The target is a putative RNA binding domain protein from a viral metagenome, and the sequence shown may be a single domain of it. The site in question spans several strands, a short helical stretch and the loops at both ends of the chain.

Target sequence: MPEKKVIPMFEVASSNIKAIGYHPGSLTLRIQFKAGGTYDYVGVAPAIFSAVMNSDSQGRFFFTKIKGKYECTKREDL

The binder is a nanobody (VHH) that starts from this sequence: QVQLQESGGGLVQAGGSLRLSCAASGSIVSRYPVTWYRQAPGKQREWVATMLPSGRIVYASSVEGRFTLSRDNAKNTVYLQMNSLKPEDTAVYYCNLDTGYVYYWGQGTQVTVSS

Folding the sequences together gives this model.
Amino acid sequence: MPEKKVIPMFEVASSNIKAIGYHPGSLTLRIQFKAGGTYDYVGVAPAIFSAVMNSDSQGRFFFTKIKGKYECTKREDL
Amino acid sequence: QVQLQESGGGLVQAGGSLRLSCAASGSIVSRYPVTWYRQAPGKQREWVATMLPSGRIVYASSVEGRFTLSRDNAKNTVYLQMNSLKPEDTAVYYCNLDTGYVYYWGQGTQVTVSS
């Protein structure tokens, strides 16, 4: 039986990002953008998820600390 | 509807090598992230390495430099080459295919590394 994958998504107050979620068992950070598109970033430690969620600006944190630092895949099936 | 079958596990002396295979029942290993996990007795399942549809690969720091992922799309198979094995690598190794909402898992293959 396939296993349902549940990644809770939390809406954030950002001009570019709609929601952020994290799956600790796979070290996956999921980002849903307001312009559309959902992306999974792999190999992301839990501390990075805590930091982005606690940051003053999730958009700036993403751009400066996550984008280009972690490999990602677009989730076209979401 | 998707079935994954791991193979290639076994008993090996420390410093040795094994190659694990994860064969899929369909032509899907290049469409979705494929991940190896491992689980030792009494421990939580540990992420080992992921191959993304793009062909890019990410490794856990504990295995980087020793393990290598590859795939053969014609055979619908992902391989994990494990070199310089340590007793700490002893675990059941699971293959996982991630469609975004659903995980498909293999049954696992045992790897035992003796000192």

Every binding outcome here is computed from the interface of a predicted structure, and nothing is measured. Residues are numbered sequentially along each chain, with no antibody numbering scheme. Each trial is compared with the baseline, meaning the best design so far. At first that is the starting nanobody, which cannot be placed reliably on the target.

## Trial 1: Leu52 and Val102

Once isoleucine is introduced in place of both Leu52 in CDR2 and Val102 in CDR3, the predicted interaction persists essentially unaltered. Ile52 rests against target Val42 and Ile102 against target Pro2. These are reasonable nonpolar pairings, but they bring no clear advantage, and neither replacement is kept.

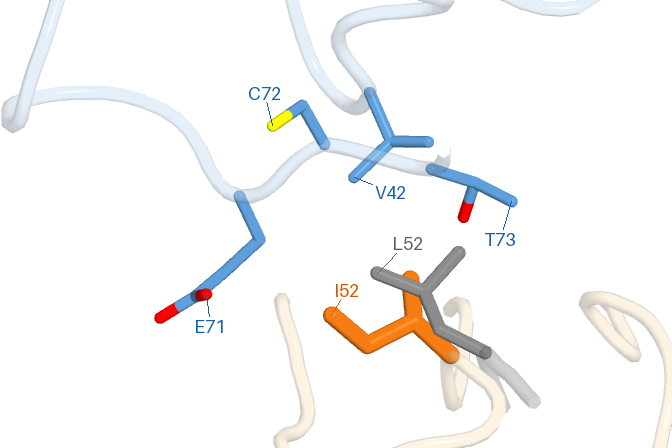
Isoleucine (orange) in place of binder Leu52 (gray), with target Val42, Glu71, Cys72 and Thr73 (blue). These views use one predicted model apiece and draw its polar contacts as dashes; only those that persist from model to model count as bonds in the text.

## Trial 2: Tyr101

With phenylalanine in place of Tyr101 in CDR3, the binder is predicted to grip the target worse. The replacement removes only a hydroxyl group, but neither design has a dependable pose, so contacts cannot explain the loss. Tyr101 stays.

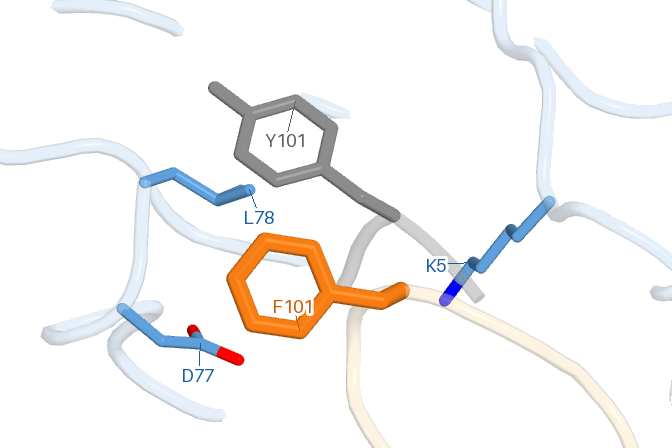
Phenylalanine in place of binder Tyr101, with target Lys5, Asp77 and Leu78.

## Trial 3: Gly100 and Val102

Consider asparagine in place of Gly100 and tyrosine in place of Val102, a CDR3 pair that tends to leave predicted binding alone. Tyr102 lies against target Pro2, Glu3 and Lys4, while Asn100 only grazes target Lys5, Arg75 and Asp77. The starting design remains the baseline.

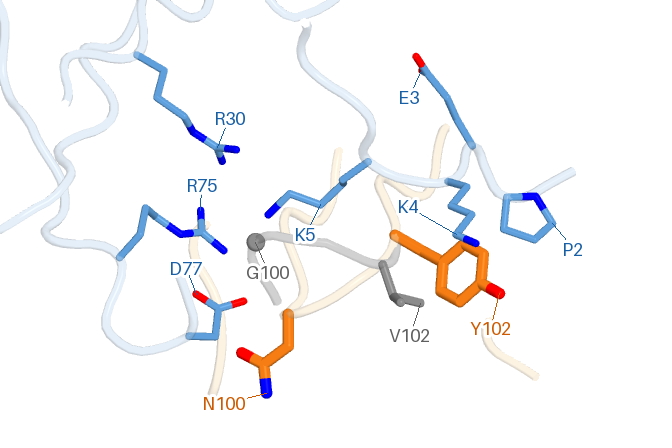
Asparagine in place of binder Gly100 and tyrosine in place of Val102, with target Pro2 through Lys5, Arg75 and Asp77.

## Trial 4: Gly100 and Tyr104

Once proline in place of Gly100 and serine in place of Tyr104 enter CDR3, the modelled interaction weakens. No trustworthy pose emerges. Proline restricts the backbone and serine gives up an aromatic surface, so either could be responsible. Both are dropped.

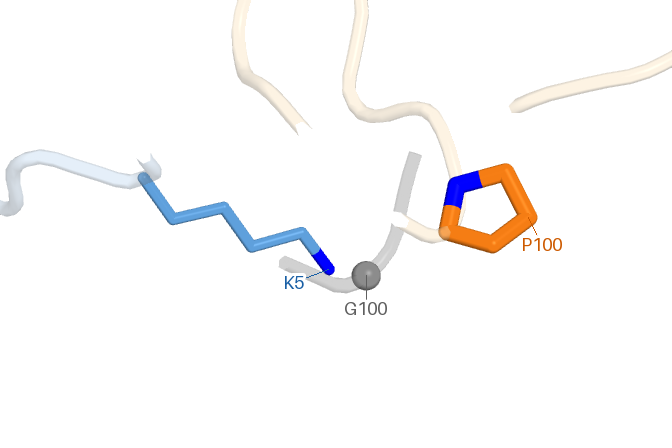
Proline in place of binder Gly100, with target Lys5 and the old binder laid onto the new pose.

## Trial 5: Val102

With tyrosine in place of Val102 and nothing else changed, the binder is predicted to grip the target far better. It now has a credible pose, with Tyr102 against target Pro2 and Lys4. A proline ring and the hydrocarbon stem of a lysine are plausible partners for an aromatic side chain.

This design differs from that of trial 3 only in retaining Gly100, so asparagine there apparently cancels the benefit. Tyr102 joins the baseline.

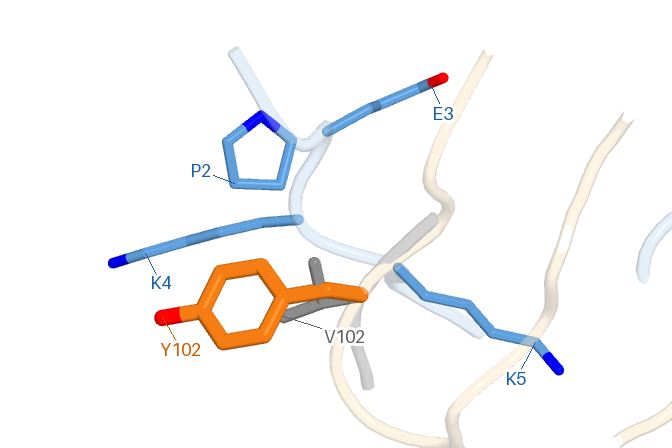
Tyrosine in place of binder Val102, with target Pro2, Glu3, Lys4 and Lys5.

## Trial 6: Thr99

Consider aspartate in place of Thr99 in CDR3, which greatly worsens predicted binding. Threonine only brushes target Arg75 and Asp77, yet with aspartate the pose becomes uncertain. Repulsion from target Asp77 may outweigh any attraction to the arginine, though such slight contacts settle little. Thr99 stays.

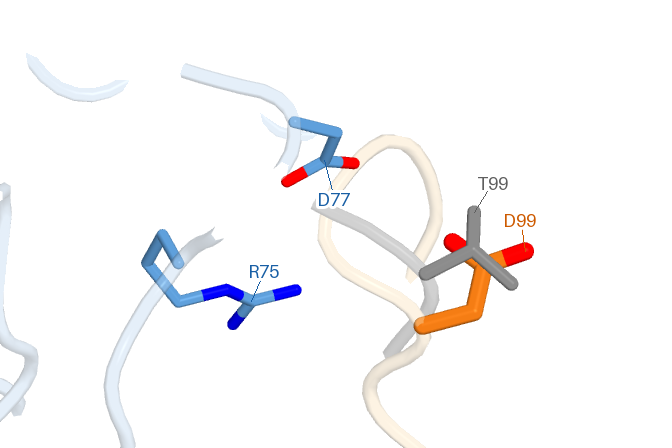
Aspartate in place of binder Thr99, with target Arg75 and Asp77.

## Trial 7: Pro33 and Leu52

Once tryptophan in place of Pro33 in CDR1 and isoleucine in place of Leu52 in CDR2 are introduced, the predicted interaction strengthens greatly. Pro33 contacts only target Arg75. Trp33 spreads across target Thr28, Asp40, Tyr41, Val42, Thr73 and Arg75, and hydrogen bonds to Thr73. Ile52, by contrast, merely skims target Val42, Glu71, Cys72 and Thr73, where leucine sits closely.

Elsewhere, binder Pro53 meets target Thr73, and binder Asp98 is no longer close to the like charge of target Asp40. The backbone hydrogen bond of binder Gly100 switches from target Asp77 to Arg30. The broad indole ring seems the likelier source of the gain, but this trial does not separate the replacements. Both are carried forward.

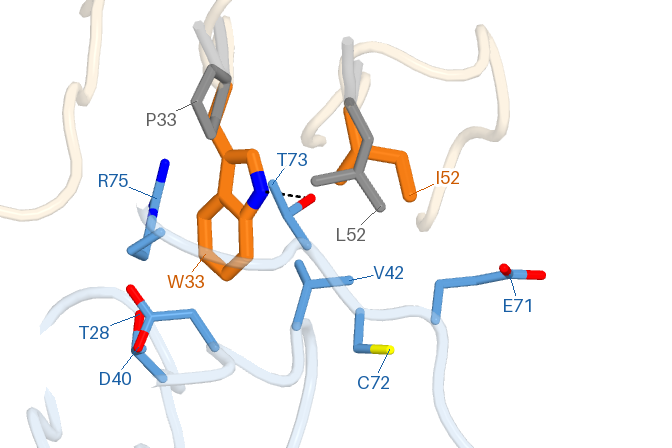
Tryptophan in place of binder Pro33 and isoleucine in place of Leu52, with target Thr28, Asp40, Val42, Glu71, Thr73 and Arg75.

## Trial 8: Arg56 and Tyr101

With serine in place of Arg56 in CDR2 and tryptophan in place of Tyr101 in CDR3, the binder is expected to grip the target better. Ser56 stays against target Glu71, trading arginine's salt bridge for a hydrogen bond, and binder Ile52 settles onto target Val42 and Glu71.

Trp101 preserves a backbone-to-backbone hydrogen bond with target Lys5 and adds packing against target Arg75, Glu76 and Leu78. Engaging both ends of the target chain with one residue may help, although neither replacement is tested alone. Both enter the baseline.

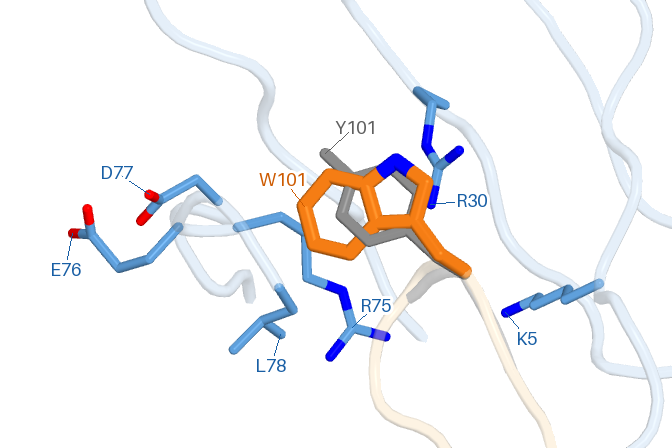
Tryptophan in place of binder Tyr101, with target Lys5, Arg75, Glu76 and Leu78.

## Trial 9: Thr50 and Val58

Consider aspartate in place of Thr50 and tryptophan in place of Val58, both in CDR2, which together make predicted binding much worse. In the baseline both residues lean on target Val42, and Val58 also meets target Glu71. The variant cannot be placed reliably. A charge beside a nonpolar valine, an oversized ring, or both could account for this. Neither is kept.

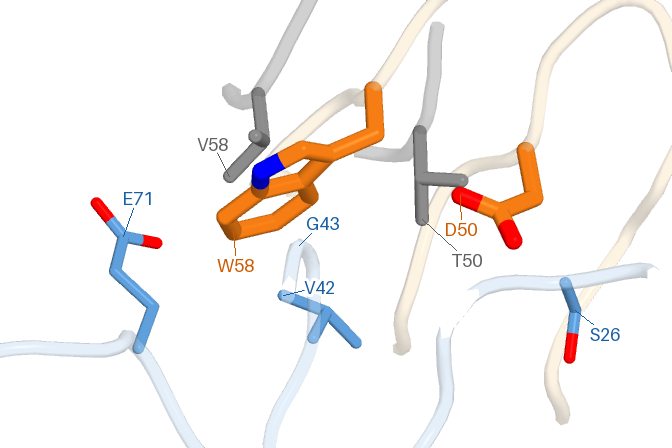
Aspartate in place of binder Thr50 and tryptophan in place of Val58, with target Val42, Gly43 and Glu71.

## Trial 10: Ser56 and Tyr103

Once arginine in place of Ser56 and glutamate in place of Tyr103 in CDR3 are introduced, the computed interaction weakens sharply. In the baseline, Ser56 bonds to target Glu71. Tyr103 lies against target Glu3, Lys5 and His23, pairing its backbone with Glu3 and hydrogen bonding to His23. The variant has no dependable pose.

Earlier baselines accommodate Arg56, so suspicion falls mainly on Glu103, which would bring a negative charge near target Glu3. The baseline stands.

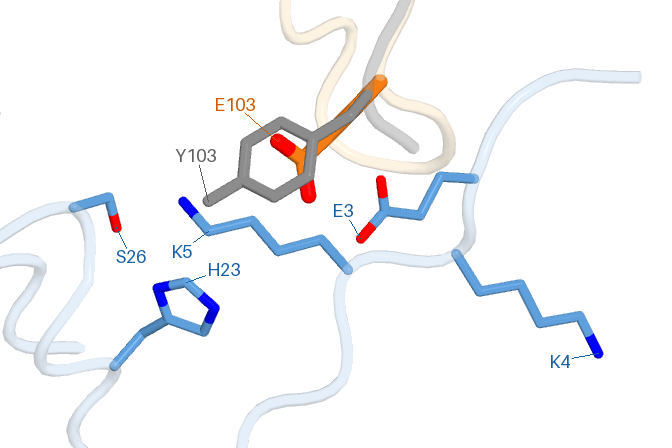
Glutamate in place of binder Tyr103, with target Glu3, Lys5 and His23 and the variant laid onto the earlier design's pose.

## Trial 11: Trp33 and Gly100

With leucine in place of Trp33 and proline in place of Gly100, the binder's predicted grip is far worse, and its pose is uncertain. Leucine cannot match tryptophan's reach or form a side-chain hydrogen bond to target Thr73. Proline may distort the backbone that bonds to target Arg30. Their effects cannot be separated, and both are dropped.

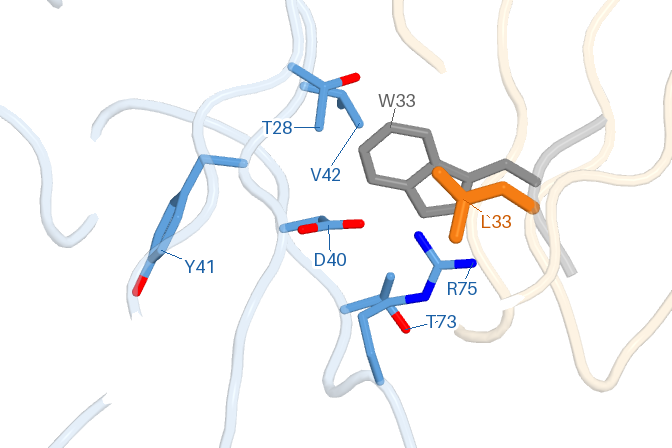
Leucine in place of binder Trp33, with target Thr28, Asp40, Tyr41, Val42, Thr73 and Arg75.

## Trial 12: Val58

Consider methionine in place of Val58, which tends to worsen predicted binding. Methionine retains valine's contacts with target Val42 and Glu71 and also reaches target Tyr70, so the contacts do not explain the decline. A compact, branched side chain may cost less to hold still than a long, flexible one. Val58 stays.

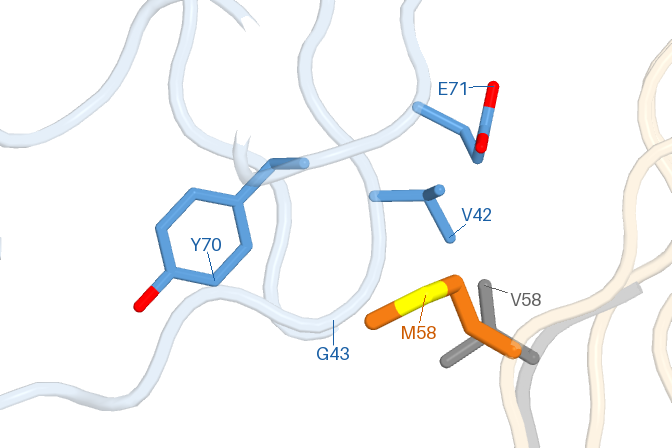
Methionine in place of binder Val58, with target Val42, Tyr70 and Glu71.

## Trial 13: Tyr103

Once leucine is introduced in place of Tyr103, the predicted interaction strengthens. Leucine keeps the backbone pairing with target Glu3 and the packing against Glu3 and Lys5, while losing all contact with target His23. The hydrogen bond to that histidine thus appears dispensable. No new contact explains the gain, though a smaller nonpolar side chain may fit better along the stems of the two charged residues. Leu103 is carried forward.

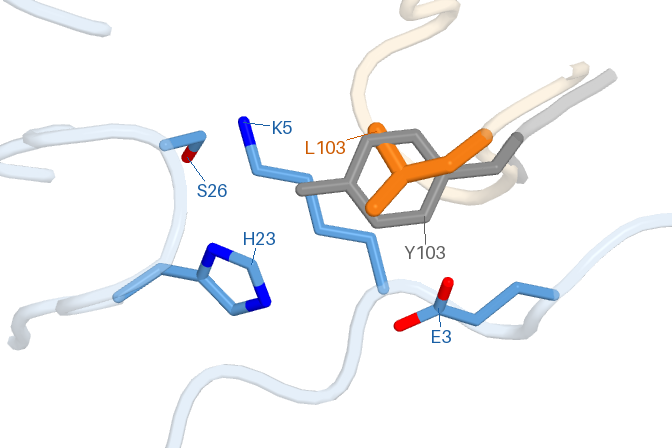
Leucine in place of binder Tyr103, with target Glu3, Lys5 and His23.

## Trial 14: Trp33

With proline back in place of Trp33, the binder is predicted to grip the target worse. The pose shifts, and tryptophan's broad footprint gives way to proline against target Ser26. Binder Thr50 leaves target Val42, framework Trp47 moves from target Leu27 and Gly43 to Pro24, and binder Thr35 gains packing and a hydrogen bond at the backbone of target Gly25.

This reversal isolates position 33 and suggests that tryptophan holds the binder in register over the strands. Trp33 stays.

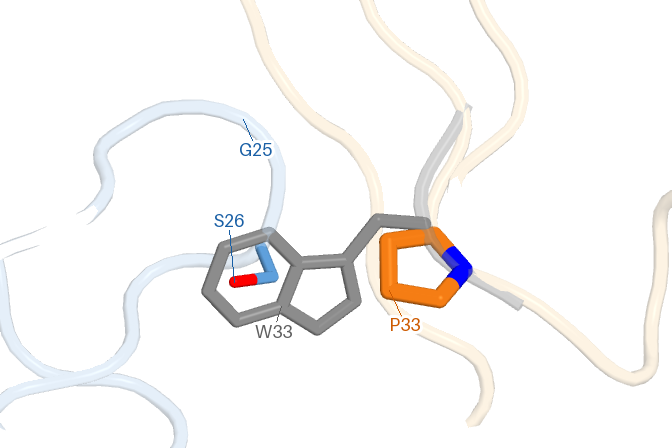
Proline in place of binder Trp33, with target Gly25 and Ser26 and the old binder laid onto the new pose.

## Trial 15: Thr99

Consider tryptophan in place of Thr99, which severely worsens modelled binding. Threonine makes only glancing contact with target Arg75, yet the variant has no reliable pose. Since aspartate is also costly here, threonine may support the shape of CDR3 in a way that target contacts do not reveal. The baseline is unchanged.

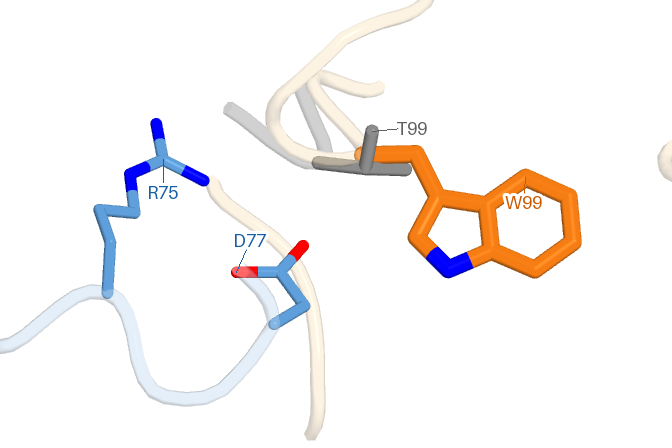
Tryptophan in place of binder Thr99, with target Arg75 and Asp77.

## Trial 16: Tyr102

Once isoleucine is introduced in place of Tyr102, the predicted interaction stays about the same. Isoleucine holds on to target Lys4 but loses Pro2, and binder Trp101 parts from target Arg75. An aromatic ring at 102 therefore seems unnecessary in this baseline, perhaps because other positions now steady the pose. Tyr102 is retained.

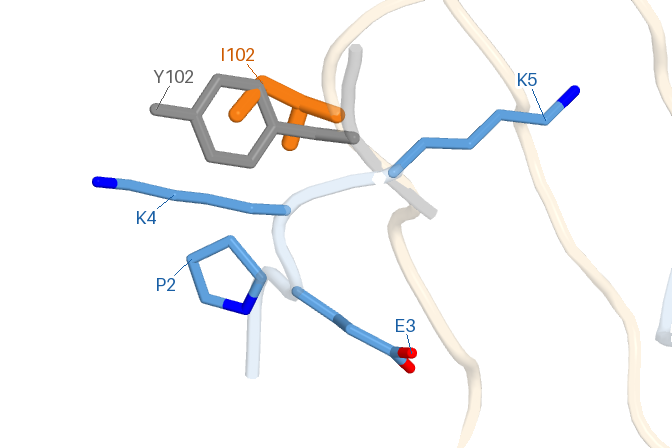
Isoleucine in place of binder Tyr102, with target Pro2 and Lys4.

## Trial 17: Gly100

With aspartate in place of Gly100, the binder is expected to grip the target far worse. Glycine's backbone hydrogen bond to target Arg30 disappears. Asp100 sits against target Asp77 and bonds to its backbone, bringing two negative charges together. Binder Thr99 gains a backbone hydrogen bond to target Lys5, but binder Trp33 and Trp101 both lose their packing against target Arg75. Repulsion and local rearrangement probably outweigh the new bonds. Gly100 stays.

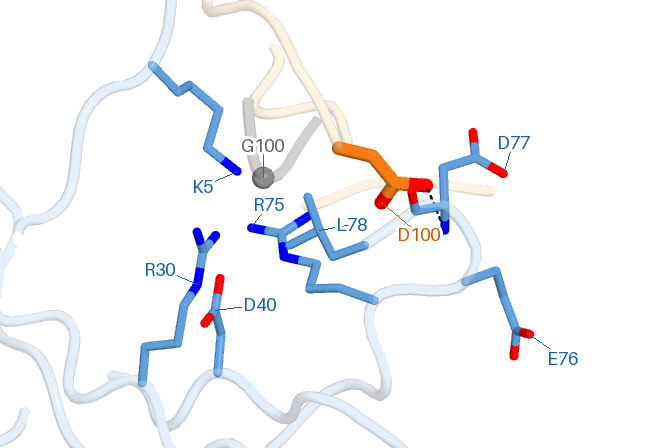
Aspartate in place of binder Gly100, with target Lys5, Arg30, Arg75 and Asp77.

## The resulting design and the target's preferences

The best design overall comes from trial 13: QVQLQESGGGLVQAGGSLRLSCAASGSIVSRYWVTWYRQAPGKQREWVATMIPSGSIVYASSVEGRFTLSRDNAKNTVYLQMNSLKPEDTAVYYCNLDTGWYLYWGQGTQVTVSS

It carries Trp33, Ile52, Ser56, Trp101, Tyr102 and Leu103. Its interface is modelled with confidence, and it is predicted to bind far better than the starting nanobody.

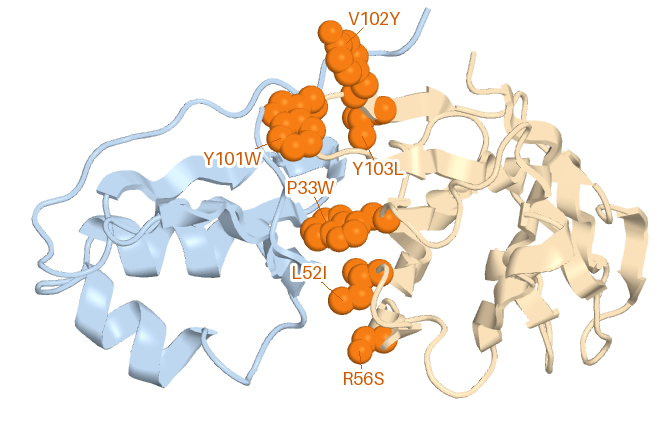
The whole final complex, with the target pale blue, the binder pale orange and the side chains that differ from the start as orange spheres.

The predictions favor tryptophan at binder position 33, covering the target's strands and bonding to its Thr73. They also favor a CDR3 that runs along the target's N-terminal segment, with positions 101 and 103 pairing their backbones with target Lys5 and Glu3. Leucine is preferred to tyrosine at 103, and tyrosine suits 102, where isoleucine does about as well in the final setting. Trp101 reaches the target's C-terminal tail, although its benefit is seen only alongside Ser56. Binder Asp98, never varied, forms salt bridges with target Lys5 and Arg75.

Around target Val42 and Glu71, the favored design uses modest side chains: Thr50, Ile52, Ser56 and Val58. The predictions argue against methionine at 58 and against combining Asp50 with Trp58. They favor keeping Thr99 and Gly100 despite their sparse contacts, and avoiding new acidic side chains near target Asp77 and, less certainly, target Glu3.